# Reading an Interface: A Two-Helix Minibinder against GrpE

## The two sequences

The target was the protein GrpE from a member of the Microgenomates group, and the sequence used may be only one domain of it. GrpE proteins are best known as nucleotide exchange factors for the chaperone DnaK. The binder was a 76-residue minibinder.

Target sequence: MKTKKSPNITPHPPLTASDASPRLDLRGGGPQAEGDTVKTLTENWKRALADYHNLVKRVDADKKDFVTYATANIMAKLLPTLDVLELAAIHSQDQGVQMAVKQFRDVLTAEGLQEISPKIGDSYNHEIHECLETLPGEPDNTIAEIVTKGYKINNYVIRPAKIKAYVKDNRN

Starting binder: MSEESVEEIIRRIEERKLEKLKSAGMEMLRVLIKAAKKNPYVKEALELLLEALEEVFGPDEELIEVYEEAREALKS

Predicted complex (target, then binder):
């Protein structure tokens, strides 16, 4: 029951996981052995709480970018429906439909969906664009028309943007 | 790794994302059901959304009633 009085006062790194936090001065303490134990447990709890909060902050900051393969596959199944919903919003005089389509798109975007929206004149990029047809014209290998926009989540392309590209004719 | 590992956190994040997508899909179905007879694009969107949600979520207890309402609206 007697605590061993340790002369372990040798300077040692304060960077062990249990000693990362600075210790506060002990004023008005009760029994020293019991007070030290409570202090040690309290510091461990504070450190664990800080680690938890840092993890939560990191998860929250990355949750938009954090997508599993299963979630990406599910969004891919919803994309053809999104195309038709956007047409419905354009052609509907119903503000309820228009607002609902916007809200649906906003949910997908909040969960990580990103558009691939090329512009006429952009360089063709086979990783994010699908060329449906080539047209004679210049500049070579540039986008002439946008047929449909594409979508990606992080670096995973769910559906490339479908475009038509210029191919330079032999004029000499 | 403990029982509350990175994998468990990932699974909870994924479940939360799926619940948000399900909620959004259900609300979209309800709006489309009301407007389906007025606009062929709305009717087409309703048909496609119903099919997609059934494929993704299956016979989900929160969606089952809305699925049936959507089918009735599509029968005109």

All structures and binding outcomes here were computed, not measured in the laboratory.

## The site

The target offered a mostly helical surface. Its greasy side chains included V59, F66, V67, I74, V84, L85, V97 and F104, and charged K63, K77 and E111 lay among them. Two binder helices covered this surface. Helix 1 ran from I9 past M28 to L32, and helix 2 from Y41 to V56, with N39 in the loop between them.

Each mutant below carried one edit and was compared with the incumbent, the best design so far. An edit was kept only if its mutant was predicted to bind better.

## The middle of helix 1

The first edit was L18F. In the incumbent, binder L18 sat against target I74. The complex formed by the target and the binder bearing L18F was likely no different in strength from the incumbent's, which stayed in place. F18 still met I74, and binder N39 gained a contact with target S92. Both side chains are hydrophobic, which may be why the swap was tolerated.

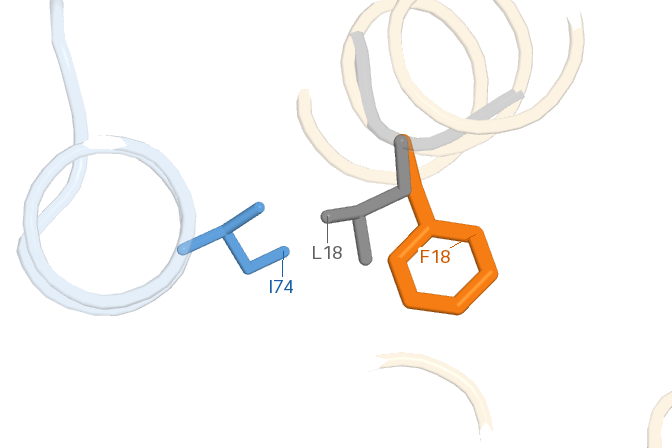
L18F, with the old leucine in gray, the new phenylalanine in orange and target residue I74 in blue, the old binder laid onto the new pose. Here and below, any dashes link polar atoms that lie close in one sampled model; the text counts only contacts that most of the models share.

Next came K17R, one position earlier. K17 formed a salt bridge with target E111 and hydrogen bonds to the backbone of K63 and E111. In the K17R variant, recognition of the target was predicted to equal that of the incumbent, so K17 remained. R17 kept the salt bridge and exchanged the backbone hydrogen bonds for one to target T71. The shared positive charge probably mattered most.

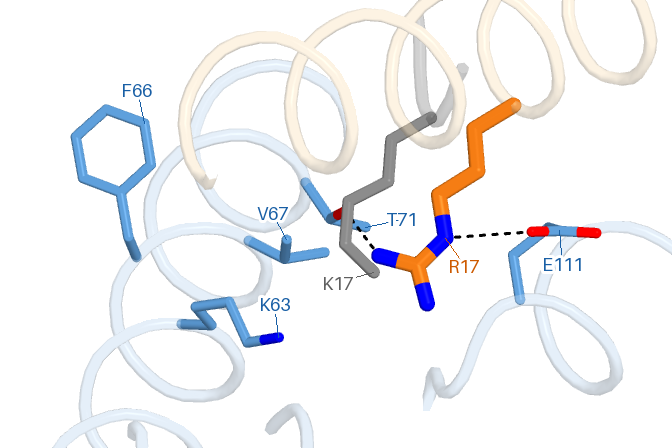
K17R, shown with target residues K63, F66, V67, T71 and E111.

A24H tested a small residue that nestled against target F104 and V107. Following A24H, binding to the target was predicted to be greatly reduced, and the edit was dropped. H24 kept V107 but lost F104, and the modelled binder shifted on the surface. Binder E14 lost its contacts with T68, and K17 its hydrogen bond to the backbone of E111. Histidine was probably too bulky and too polar for a space that alanine had filled.

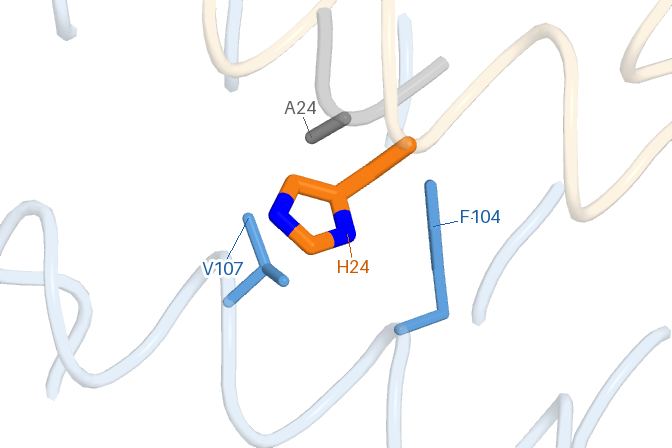
A24H, shown with target residues F104 and V107.

## Across to helix 2

Y41M changed the start of helix 2, where Y41 lay against target L87, A88 and H91. The complex formed by the target and the binder bearing Y41M was likely looser than the incumbent's, and Y41 was retained. M41 touched only A88. The hydrogen bond from binder N39 to the backbone of H91 also disappeared, as did E14's contacts with T68. Methionine lacks the broad aromatic ring of tyrosine, which may explain the lost coverage.

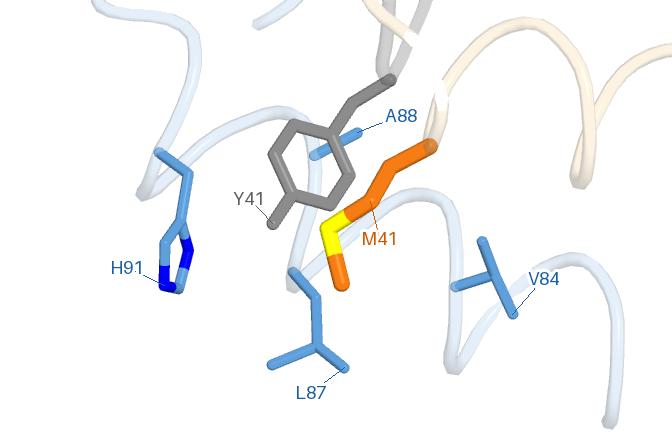
Y41M, shown with target residues V84, L87, A88 and H91.

L53R changed a leucine farther along helix 2 that only grazed target L78. In the L53R variant, recognition of the target was predicted to be far poorer than in the incumbent, which went forward unchanged. The new arginine could not be placed with confidence. So slight an original contact does not account for so large a loss. One possibility is that a charge was unwelcome where a greasy side chain had been.

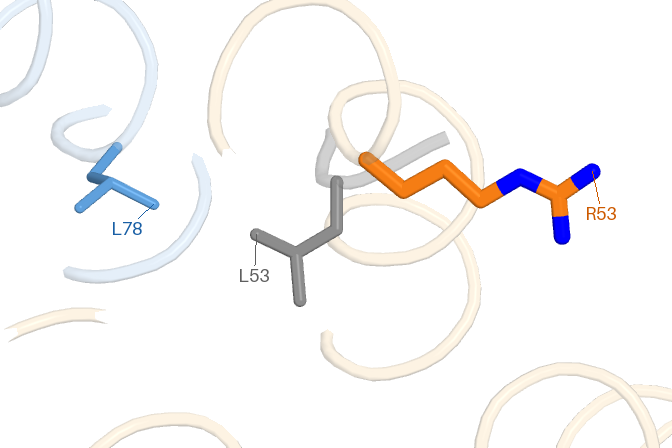
L53R, shown with target residue L78.

E44R reversed a charge at a position where E44 rested on target V84. Following E44R, binding to the target was expected to be essentially unaltered, and the incumbent kept its glutamate. R44 met the same valine. Neither side chain had a charged partner on the target, which may be why the sign of the charge counted for little.

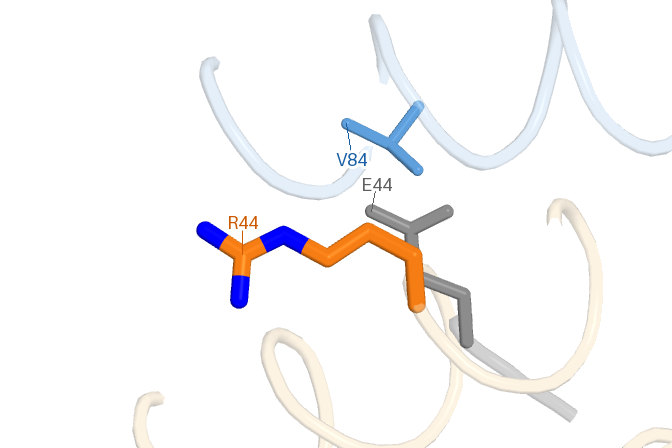
E44R, shown with target residue V84.

## Back along helix 1

I10M replaced an isoleucine that touched target F66. The complex formed by the target and the binder bearing I10M was likely about as tight as the incumbent's, and I10 stayed. M10 kept F66 and added K63. Both residues are hydrophobic and of similar size, so a near tie is unsurprising.

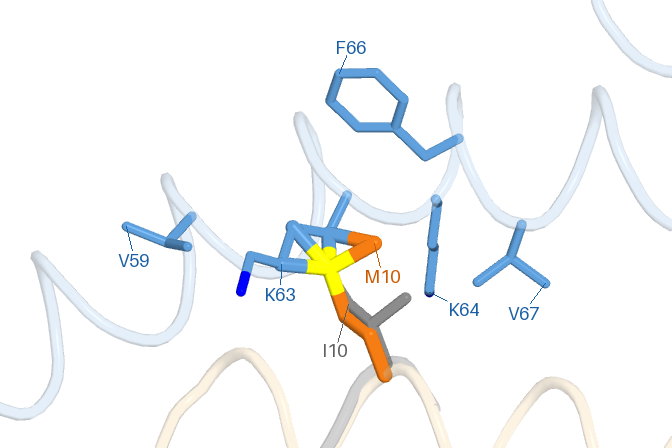
I10M, shown with target residues V59, K63, K64, F66 and V67, the old binder laid onto the new pose.

L21Y enlarged a leucine that sat on target M75. In the L21Y variant, recognition of the target was predicted to be much poorer than in the incumbent, and the edit was not kept. Y21 actually touched more of the target: I74, M75, L108 and E111. Meanwhile E14 lost T68, and K17 lost its hydrogen bond to the backbone of E111. The larger ring may have gained its own contacts at its neighbors' expense.

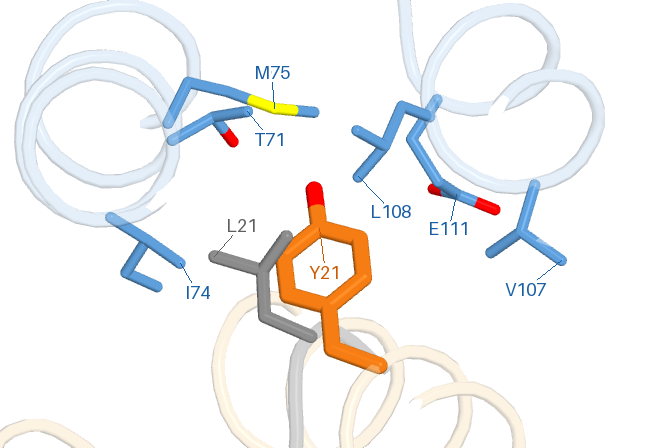
L21Y, shown with target residues T71, I74, M75, V107, L108 and E111.

## L53 again, then M28

L53E returned to the leucine near L78, this time with a negative charge. Following L53E, binding to the target was predicted to be reduced, and L53 stayed. E53 grazed L78 just as leucine had, and binder V6 gained V59, so the contacts again leave the result unexplained. Arginine and glutamate carry opposite charges yet both did worse, which suggests that losing the hydrophobic side chain was the problem.

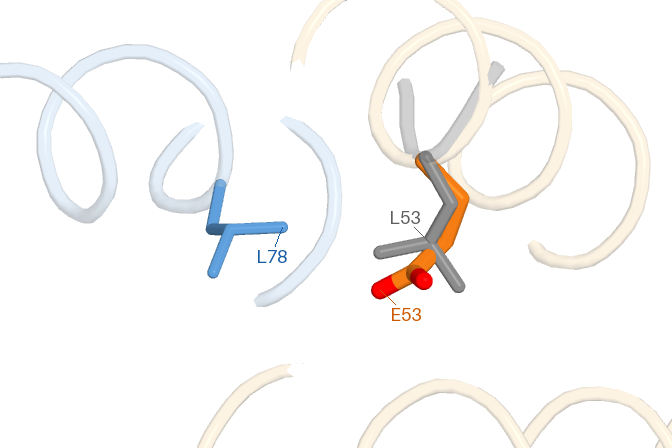
L53E, shown with target residue L78.

M28V trimmed a long side chain that reached target L85, A100, V101 and F104. The complex formed by the target and the binder bearing M28V was likely no different in strength from the incumbent's, and M28 was kept. V28 held only A100 and F104. Other contacts came and went: V6 and I10 gained K63 and V31 gained G96, while E14 lost T68 and V56 lost I74. Valine is smaller but still hydrophobic, and the gains may have offset the losses.

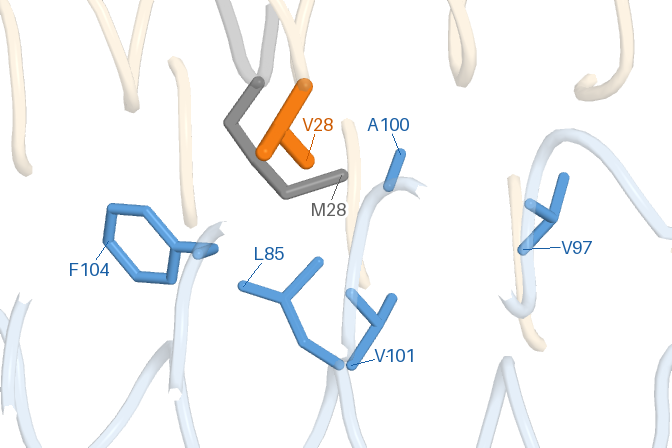
M28V, shown with target residues L85, V97, A100, V101 and F104.

M28F placed an aromatic ring at the same position. In the M28F variant, recognition of the target was predicted to be far poorer than in the incumbent, so M28 stayed once more. F28 touched all four of methionine's partners, yet A24 lost F104 and the hydrogen bonds from K17 and N39 to the target's backbone were gone. A bulky, stiff ring may have fitted less well than flexible methionine or smaller valine.

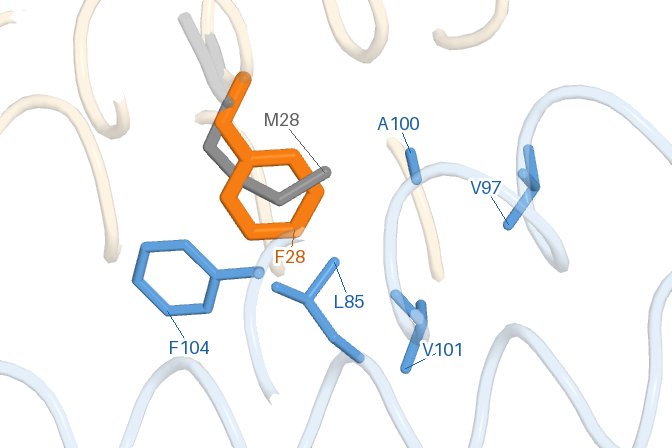
M28F, shown with target residues L85, V97, A100, V101 and F104.

## The far end of helix 2, and the loop side

V56I lengthened a valine that lay against target I74 and K77. Following V56I, binding to the target was predicted to be enhanced, and this mutant became the new incumbent. I56 kept both contacts and added L78. Elsewhere I13 gained V67, and E14 exchanged T68 for A70, while the salt bridge between binder E55 and target K77 was lost. The extra carbon probably covered more of the greasy surface.

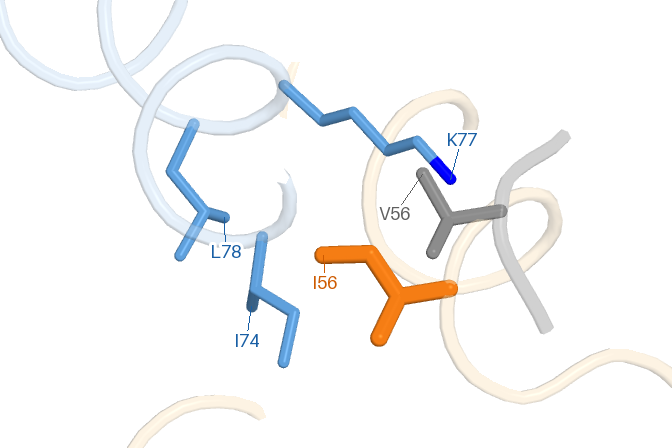
V56I, shown with target residues I74, K77 and L78.

A35K, built on that new incumbent, changed an alanine that skimmed target D94 and V97. The complex formed by the target and the binder bearing A35K was likely no tighter or looser than the incumbent's, and A35 remained. K35 did form a salt bridge with D94, and the one between E55 and K77 returned, but I13 lost V67 and E14 lost A70. The new charge pair may have been balanced by those losses.

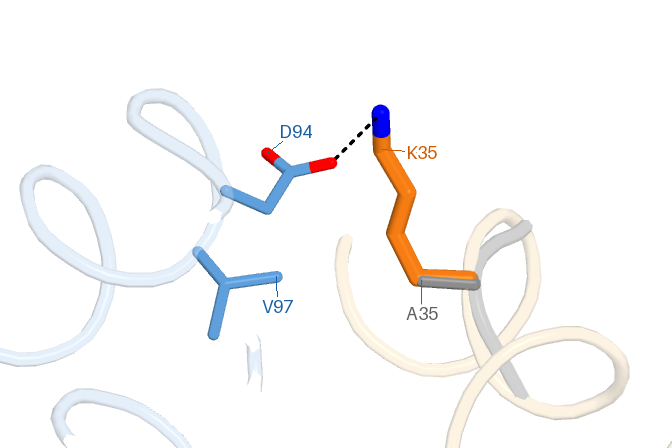
A35K, shown with target residues D94 and V97, the old binder laid onto the new pose.

L49N put a polar side chain where L49 touched target T81. In the L49N variant, recognition of the target was predicted to be poorer than in the incumbent, which was left unchanged. N49 touched T81 and L85, but neighboring L48 lost its contact with T81, including a hydrogen bond from its own backbone. Asparagine is probably too polar for this largely greasy stretch.

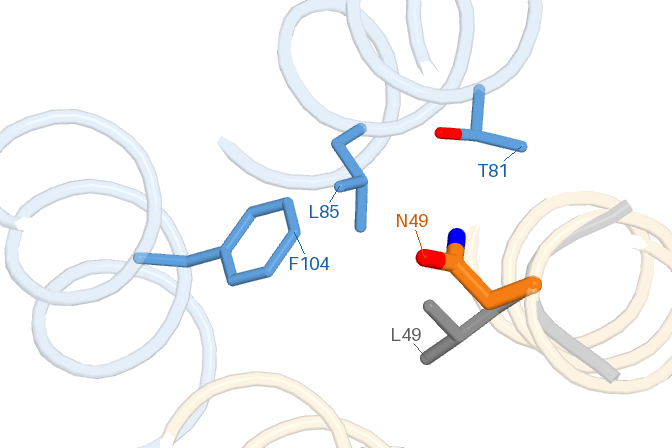
L49N, shown with target residues T81, L85 and F104.

## The upper face of helix 1

E14L replaced a charged residue whose remaining contact was target A70. Following E14L, binding to the target was predicted to be enhanced, and the mutant replaced the incumbent. L14 touched both V67 and A70, I10 gained K63 and V67, and K20 gained a packing contact with E111. A hydrophobic side chain probably suits these neighbors better than a charged one.

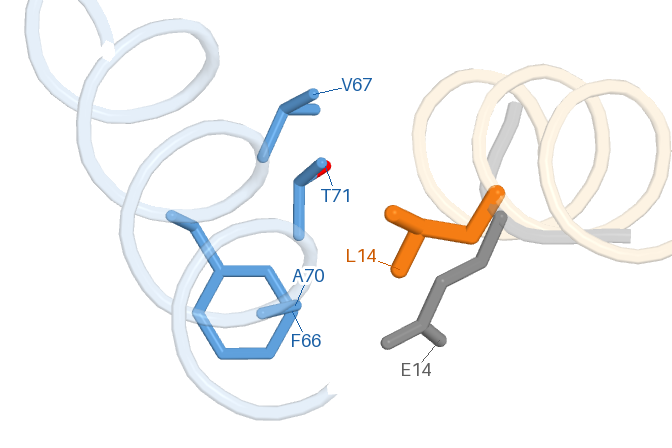
E14L, shown with target residues F66, V67, A70 and T71.

This last mutant was the best design overall. It differed from the start by V56I and E14L and was predicted to bind better than the start.

Final binder: MSEESVEEIIRRILERKLEKLKSAGMEMLRVLIKAAKKNPYVKEALELLLEALEEIFGPDEELIEVYEEAREALKS

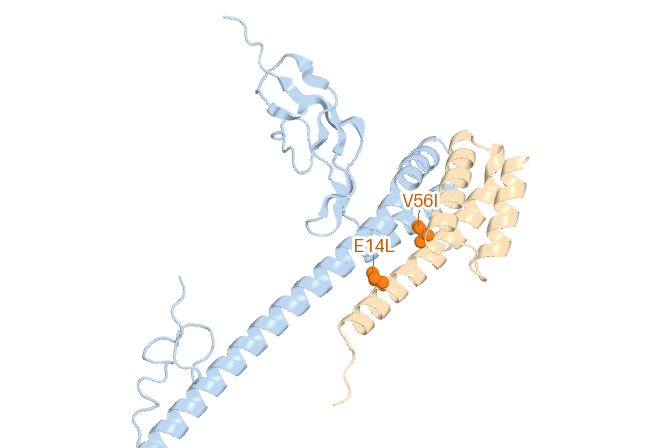
The whole final complex, with the target in pale blue, the binder in pale orange and the side chains that differ from the start as orange spheres.

## What this target wants from a binder

The predictions favor a greasy stripe along both helices, with charge kept to places where it has a partner or does little harm. On helix 1, leucine at 14 was favored over glutamate beside V67 and A70, while position 10 accepted isoleucine or methionine. Position 18 accepted leucine or phenylalanine against I74. Position 17 worked with either lysine or arginine, each paired with E111.

Size needed as much care as polarity. The predictions favor small alanine over histidine at 24 and leucine over tyrosine at 21. At 28 they favor methionine or valine over phenylalanine. An aromatic ring can touch more of the target and still score as a poorer fit.

On helix 2, they favor tyrosine at 41 near L87, A88 and H91, leucine at 49 near T81, and isoleucine over valine at 56 against I74, K77 and L78. Leucine at 53 is best left alone: both charged replacements did worse, though the contacts do not show why. Positions 35 and 44 were forgiving, and even a new salt bridge to D94 brought no predicted gain. The edits to avoid, then, are polar or charged groups in the greasy stripe and bulky rings where the fit is already close.